# Fitting a minibinder to a bacterial response regulator

A methionine sits where a loop turns into a helix on the surface of our target, a bacterial two-component system response regulator. It offers a binder both a flexible, oily side chain and a stretch of backbone that can form hydrogen bonds. Beside it lies a hydrophobic patch fringed with charged residues.

The target sequence: MKKILCVDDEPGILKVVEVVFQLEGFEVHTALSGYEMFEKLQSLTPDIILLDVLMPGMDGFEVCQKLKAEKETEKIPVVMFSVRCDIKDVERATQAGACRHIPKPVGMDNLVQQIKEVLKEMEQES

The starting design, an 85-residue minibinder: MSKKEEREKKARKALRALLSMFFNFVLFLERRGYKGLERYLDKAGKYYDENKPYFTPEERKKIIDLLDYFGDMLEEKLEREKRKQ

The predicted pose of the binder on its target:
């Protein structure tokens, strides 16, 4: 039973993604900002984080950098999920430590498949 | 495989299509106005009705809750536009 934490400043996106992963058997947690996410991480250890880039205040690149700078969270795989998908955005996501960068105009089948692939890779490495 | 497994695959494909419709609704709402989005939610509702015999009660509730949520969101935007006039 895997835990996913979905971070996005758009509540409608979180509403849909929550249902998507609940139907796949995930324990789903949501946050509307990086700040709320860090609050939840004090008492929650997700198996994977799905992270929007374009958020007011702390953007997804900053959030990912902070996650990878802390011993307690650095091993949690981070998947970027954003409308910002040009080459520079992908390079920046990789440098911040994200393991995938998924464009938001994506089918929900593909999103679920990529999340499951990342989790499968992490099981094999551990 | 078995006919039961084929039915479950149909249900999962239909759910994924519905959830993609709702996801696209949110993206379109951010970039457009409410026009055309009412018909889009109607299409999602009709697609749900066509496929609901394949869904479990829990799956039905989740889709109905999404239809209600986004319907309320669209209605609120329509009311806001009326108040500007």
């Amino acid at each position: 039973m895997k835990k996913i934490l979905c971070v996005d400043d758009e509540p409608g996106i979180l509403k849909v993604v929550e249902v998507v992963f609940q139907l796949e058997g995930f324990e789903v947690h949501t946050a509307l900002s990086g700040y709320e996410m860090f609050e939840k991480l004090q008492s929650l250890t997700p198996d994977i984080i799905l992270l929007d880039v374009l958020m007011p205040g702390m953007d997804g690149f900053e959030v990912c950098q902070k996650l990878k700078a802390e011993k307690e969270t650095e091993k949690i795989p981070v998947v970027m999920f954003s409308v910002r998908c040009d080459i520079k955005d992908v390079e920046r996501a990789t440098q911040a430590g994200a393991c995938r960068h998924i464009p938001k105009p994506v089918g929900m089948d593909n999103l679920v498949q990529q999340i499951k692939e990342v989790l499968k890779e992490m099981e094999q490495e551990s | 495989m078995s006919k039961k497994e084929e039915r479950e695959k149909k249900a999962r494909k239909a759910l994924r299509a519905l959830l993609s419709m709702f996801f696209n609704f949110v993206l379109f709402l951010e970039r457009r106005g409410y026009k055309g989005l009412e018909r889009y939610l109607d299409k999602a509702g009709k697609y749900y009705d066509e496929n609901k015999p394949y869904f479990t009660p829990e799956e039905r509730k989740k889709i109905i809750d999404l239809l209600d949520y986004f319907g309320d969101m669209l209605e609120e935007k329509l009311e806001r536009e009326k108040r500007k006039q």

That methionine is the target's M108. The binder's first helix lies across it and the neighboring loops, while its third helix follows the target helix carrying G12, K15, V16, V19 and L23. Each variant below adds one mutation to the current lead, the best design so far. All structures and effects on binding come from computer prediction, not from laboratory measurement.

## 1. K62A

The K62A variant should bind less tightly than the starting design, according to the prediction. On the binder's third helix, K62 lays its long side chain against target V19 and L23 and hydrogen bonds to Q22. Alanine reaches only L23, and binder L19 also loses touch with target V19. The lysine probably supplies useful packing as well as a polar tip, and it stays.

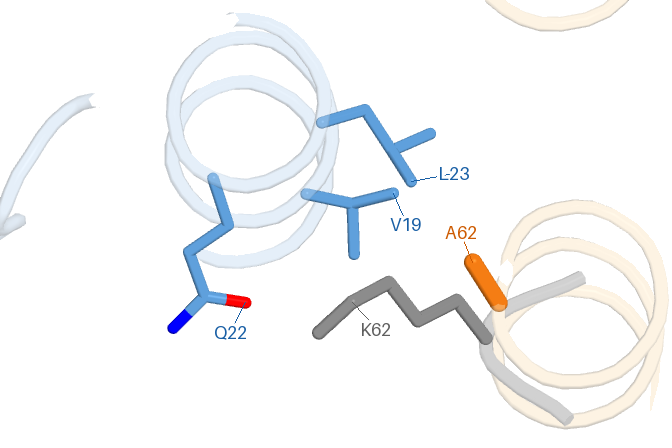
K62A beside target V19, Q22 and L23, with the old side chain in gray, the new one in orange and target residues in blue. These views use one predicted model apiece and draw its polar contacts as dashes; the description keeps to bonds found in a majority of the models.

## 2. S20F

S20F is predicted to make binding no different. Serine, on the first helix, hydrogen bonds to the backbone of target M108. Phenylalanine gives up that bond and rests against target G107, apparently an even trade. The current lead keeps S20.

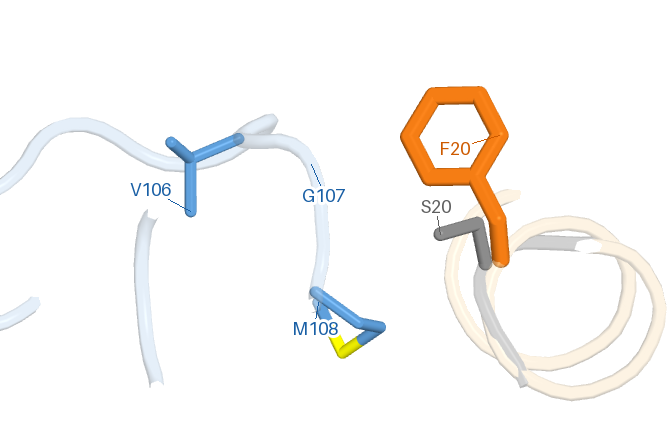
S20F near target V106, G107 and M108.

## 3. L19H

When L19H is introduced into the current lead, predicted binding declines sharply. This first-helix leucine sits against target V19 and V20. Histidine touches both and adds M108, so lost contacts are not the explanation. More likely, burying a polar ring among hydrophobic side chains is costly. Leucine stays.

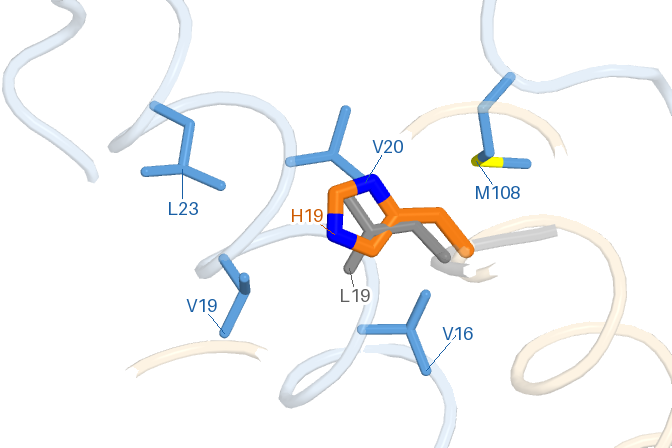
L19H among target V16, V19, V20, L23 and M108.

## 4. Y69Q

Our model estimates that Y69Q diminishes binding. The third-helix tyrosine lies against target K15, and glutamine keeps that contact while adding a hydrogen bond. Elsewhere, binder E59 gains target L23, but binder V26 and F70 lose target E10 and G12, respectively. A broad ring may support this edge better than an exposed hydrogen bond does, and Y69 is retained.

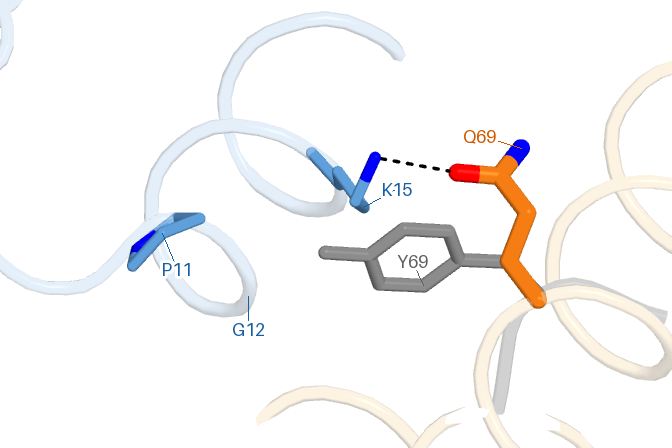
Y69Q with target P11, G12 and K15.

## 5. S20D

In predicted binding, the S20D variant is improved. Like serine, aspartate hydrogen bonds to the backbone of target M108, so the contacts alone do not explain the gain. M108 lies at the start of a helix, however, where free backbone NH groups often welcome a negative charge. Aspartate plausibly makes a stronger bond there. S20D joins the current lead.

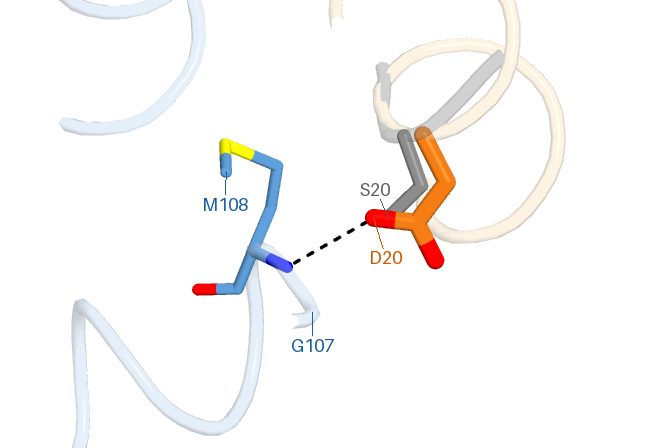
S20D next to target G107 and M108.

## 6. F70P

F70P: a much worse binder, by prediction. Phenylalanine on the third helix covers target G12 and V16, whereas proline makes no lasting contact. New contacts from binder L15, L19 and Y69 do not compensate. Besides removing the ring, proline probably disturbs the helix, since it lacks a backbone NH. The mutation is dropped.

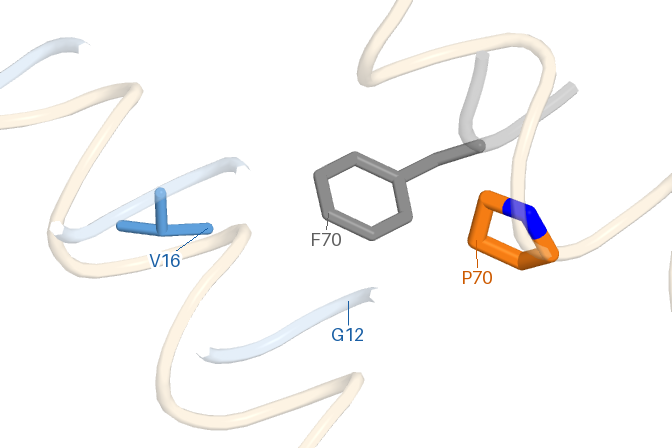
F70P opposite target G12 and V16.

## 7. L66E

The L66E variant is expected to bind far less tightly than the current lead. L66, on the third helix, spans target K15 and V19. Glutamate keeps only K15, without forming a salt bridge, and binder F22 and F23 lose target V16 and P105, respectively. A charge seems poorly suited to this hydrophobic stretch, and leucine remains.

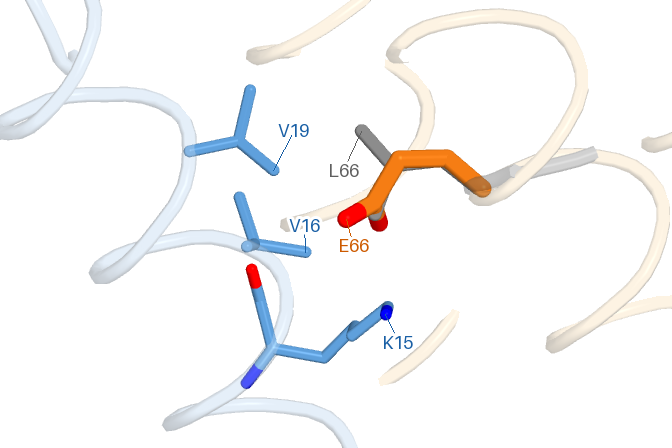
L66E facing target K15, V16 and V19.

## 8. R16F

R16F makes predicted binding stronger. In the current lead, this first-helix arginine touches target D109 and forms a salt bridge with it. Phenylalanine instead nestles against target M108, D109 and V112. Binder R12 also gains a salt bridge to target E24, and binder E58 and E59 reach target L23, although binder L19 and F23 shed some packing. Covering the hydrophobic surface around M108 appears to be worth more than the old charge pair. R16F is carried forward alongside S20D.

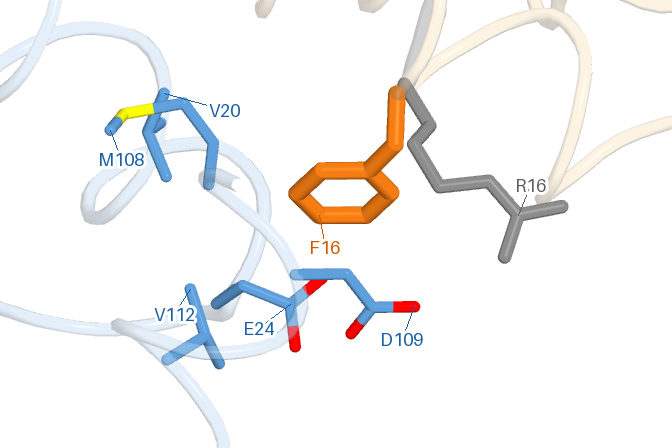
R16F amid target V20, E24, M108, D109 and V112.

## 9. E30S

With E30S introduced into the current lead, computed binding holds steady. E30, on the first helix, touches target E10, putting two negative charges close together. Serine removes both the repulsion and the contact, and the effects may cancel. The mutation is not kept.

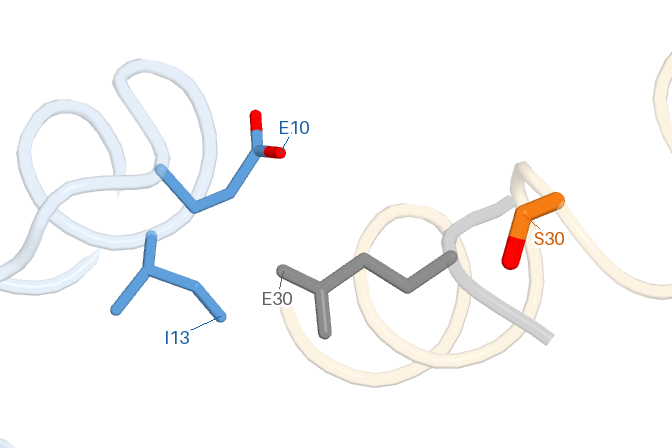
E30S near target E10 and I13.

## 10. N24A

Our model estimates that N24A does not change binding. This first-helix asparagine only grazes target P105, and alanine has no regular partner on the target. There seems to be little to lose here, and the current lead keeps N24.

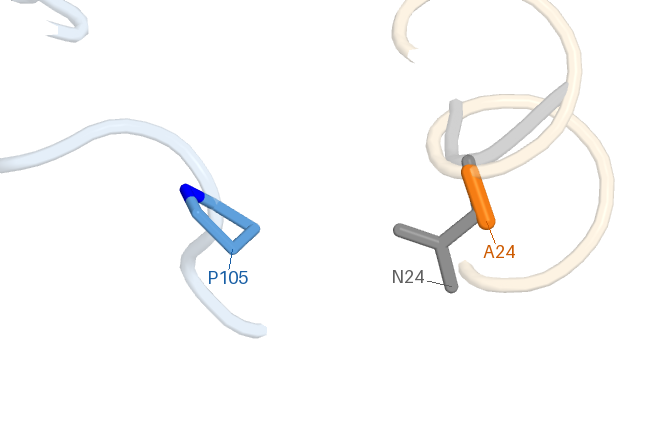
N24A beside target P105.

## 11. L66Y

Binding-wise, the L66Y variant is predicted to be badly impaired. In the current lead, leucine contacts target K15, V16 and V19, but tyrosine misses V16. Other contacts shift too: binder L19 picks up target V16 while binder F22 loses it, and binder F16 exchanges target V112 for V20. Taken with L66E, this suggests that the position needs both the right size and a nonpolar surface. Leucine stays.

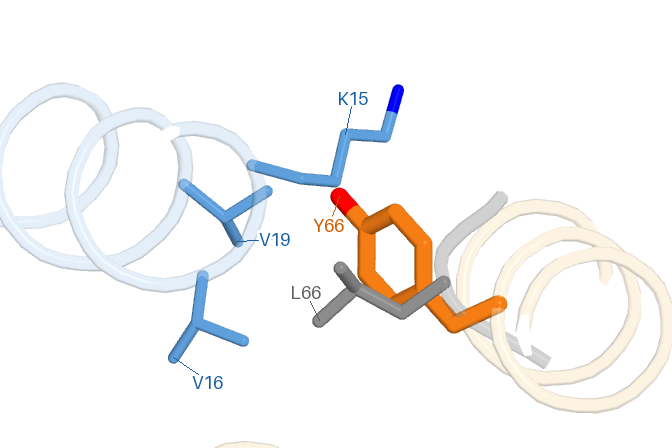
L66Y against target K15, V16 and V19.

## 12. V26A

V26A: a better binder in the model. Valine on the first helix touches target E10, G12 and I13. Alanine keeps G12 and I13, and binder F23 regains target P105. The smaller side chain may let the helix settle more comfortably against the target. V26A enters the current lead, joining R16F+S20D.

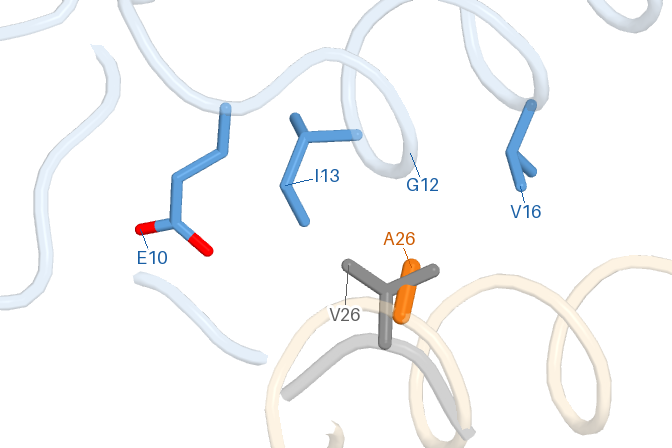
V26A with target E10, G12, I13 and V16.

## 13. E8Q

The E8Q variant is expected to bind about as well as the current lead. Neither glutamate nor glutamine at this first-helix position keeps contact with the target, which probably explains why removing the charge matters so little. E8 stays.

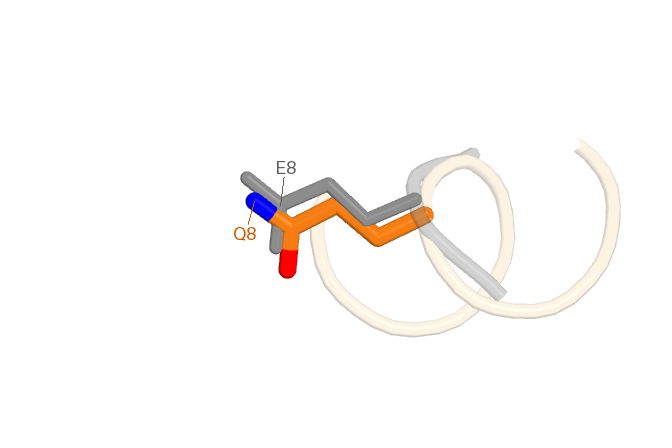
E8Q, with no target residue close enough to be drawn.

## 14. Y69F

Y69F makes no appreciable difference to modelled binding. Both rings lie against target K15. Given the predicted decline with glutamine, the useful part of tyrosine appears to be its ring, while the hydroxyl is dispensable. The current lead retains Y69.

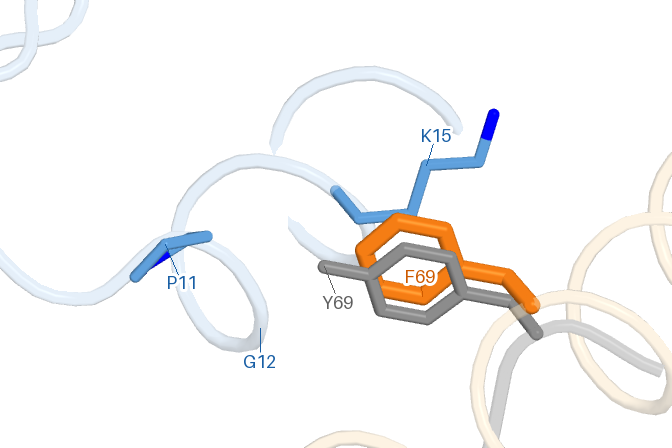
Y69F alongside target P11, G12 and K15.

## 15. D65E

When D65E goes into the current lead, predicted binding stays level. Aspartate on the third helix has no stable target contact, while the longer glutamate reaches target K15 and forms a salt bridge. Exposed charge pairs compete with water and restrict flexible side chains, which may be why this one adds so little. It is not adopted.

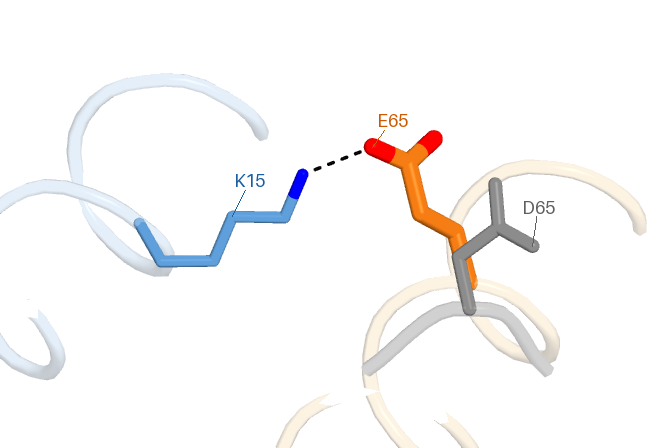
D65E next to target K15.

## 16. P53K

Our model estimates that P53K leaves binding much as it is. The position lies on the binder's second helix, and neither proline nor lysine engages the target from there. The current lead is unchanged.

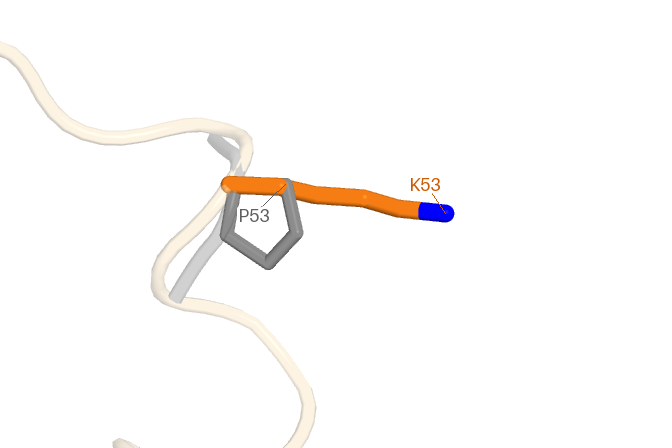
P53K, with no target residue near enough to show.

## 17. L19P

In computed binding, the L19P variant is impaired. Proline preserves leucine's contact with target V20 and adds M108, but binder F22 and F23 both lose target V16. Proline may distort the first helix enough to displace those rings, despite some new contacts elsewhere. As with histidine, reaching M108 seems no substitute for a nonpolar, helix-friendly leucine, which is kept.

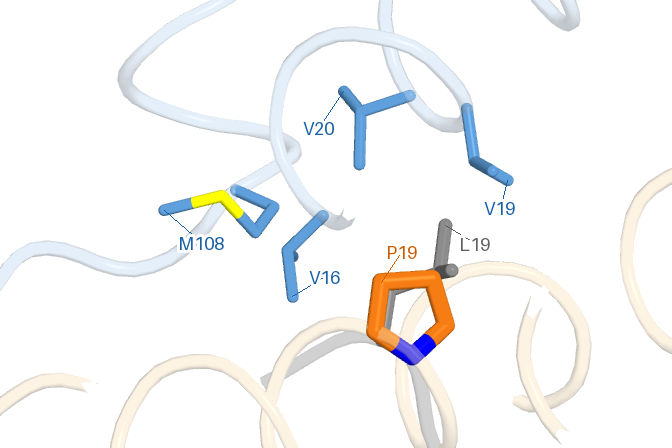
L19P among target V16, V19, V20 and M108.

## 18. F23M

F23M: no real change in predicted binding. From the first helix, phenylalanine contacts target I13, V16, F81, K104, P105 and M108. Methionine lets go of K104 and P105 but holds the rest, suggesting that a flexible hydrophobic chain can fill this pocket about as well as a ring. F23 stays.

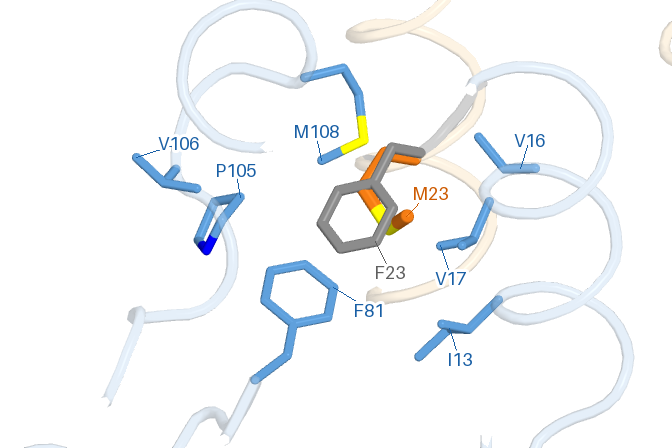
F23M surrounded by target I13, V16, V17, F81, P105, V106 and M108.

## 19. F70Y

The F70Y variant should match the current lead in predicted binding. Phenylalanine rests on target G12 and V16. Tyrosine still covers G12 and hydrogen bonds to the backbone of both, but it no longer packs against V16, and neither does binder L66. The polar gains may simply offset the lost packing, and the mutation is not kept.

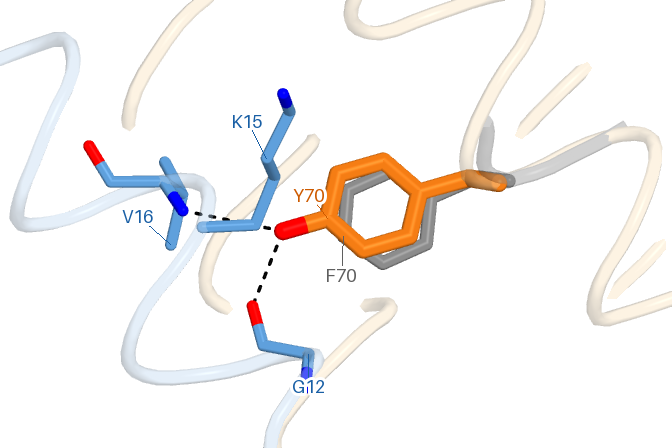
F70Y near target G12, K15 and V16.

## What this target wants from a binder

The best design overall is R16F+S20D+V26A. It is predicted to bind far better than the starting design, and its interface is modelled with confidence.

Its sequence: MSKKEEREKKARKALFALLDMFFNFALFLERRGYKGLERYLDKAGKYYDENKPYFTPEERKKIIDLLDYFGDMLEEKLEREKRKQ

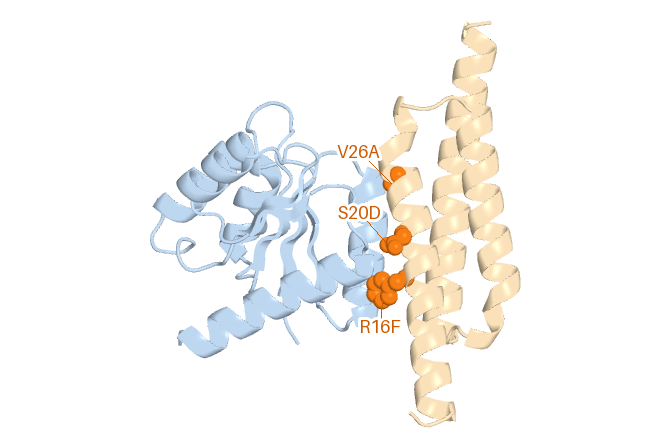
The final complex, with the target in pale blue, the binder in pale orange and the side chains changed by R16F+S20D+V26A as orange spheres.

On the binder's first helix, the predictions favor phenylalanine at 16 to cover target M108 and V112, aspartate at 20 to meet the M108 backbone, and a small alanine at 26 against target G12 and I13. They also favor leucine at 19 against target V20. Position 23 fills the pocket by target F81, where phenylalanine and methionine, both large and hydrophobic, do about equally well.

On the third helix, they favor a long lysine at 62 beside target V19, Q22 and L23, and leucine at 66 against target K15, V16 and V19. Aromatic rings suit positions 69 and 70, over target K15 and G12, with either phenylalanine or tyrosine acceptable at each.

The predictions argue against proline at binder positions 19 and 70, a polar ring at 19, a negative charge or bulky ring at 66, trimming 62 to alanine, and trading the ring at 69 for glutamine. Adjusting charges at the rim or away from the interface makes little predicted difference, and an extra hydrogen bond or salt bridge is no guarantee of improvement. What they reward is well-fitted hydrophobic packing from intact helices, together with a carboxylate placed at the start of the target's M108 helix.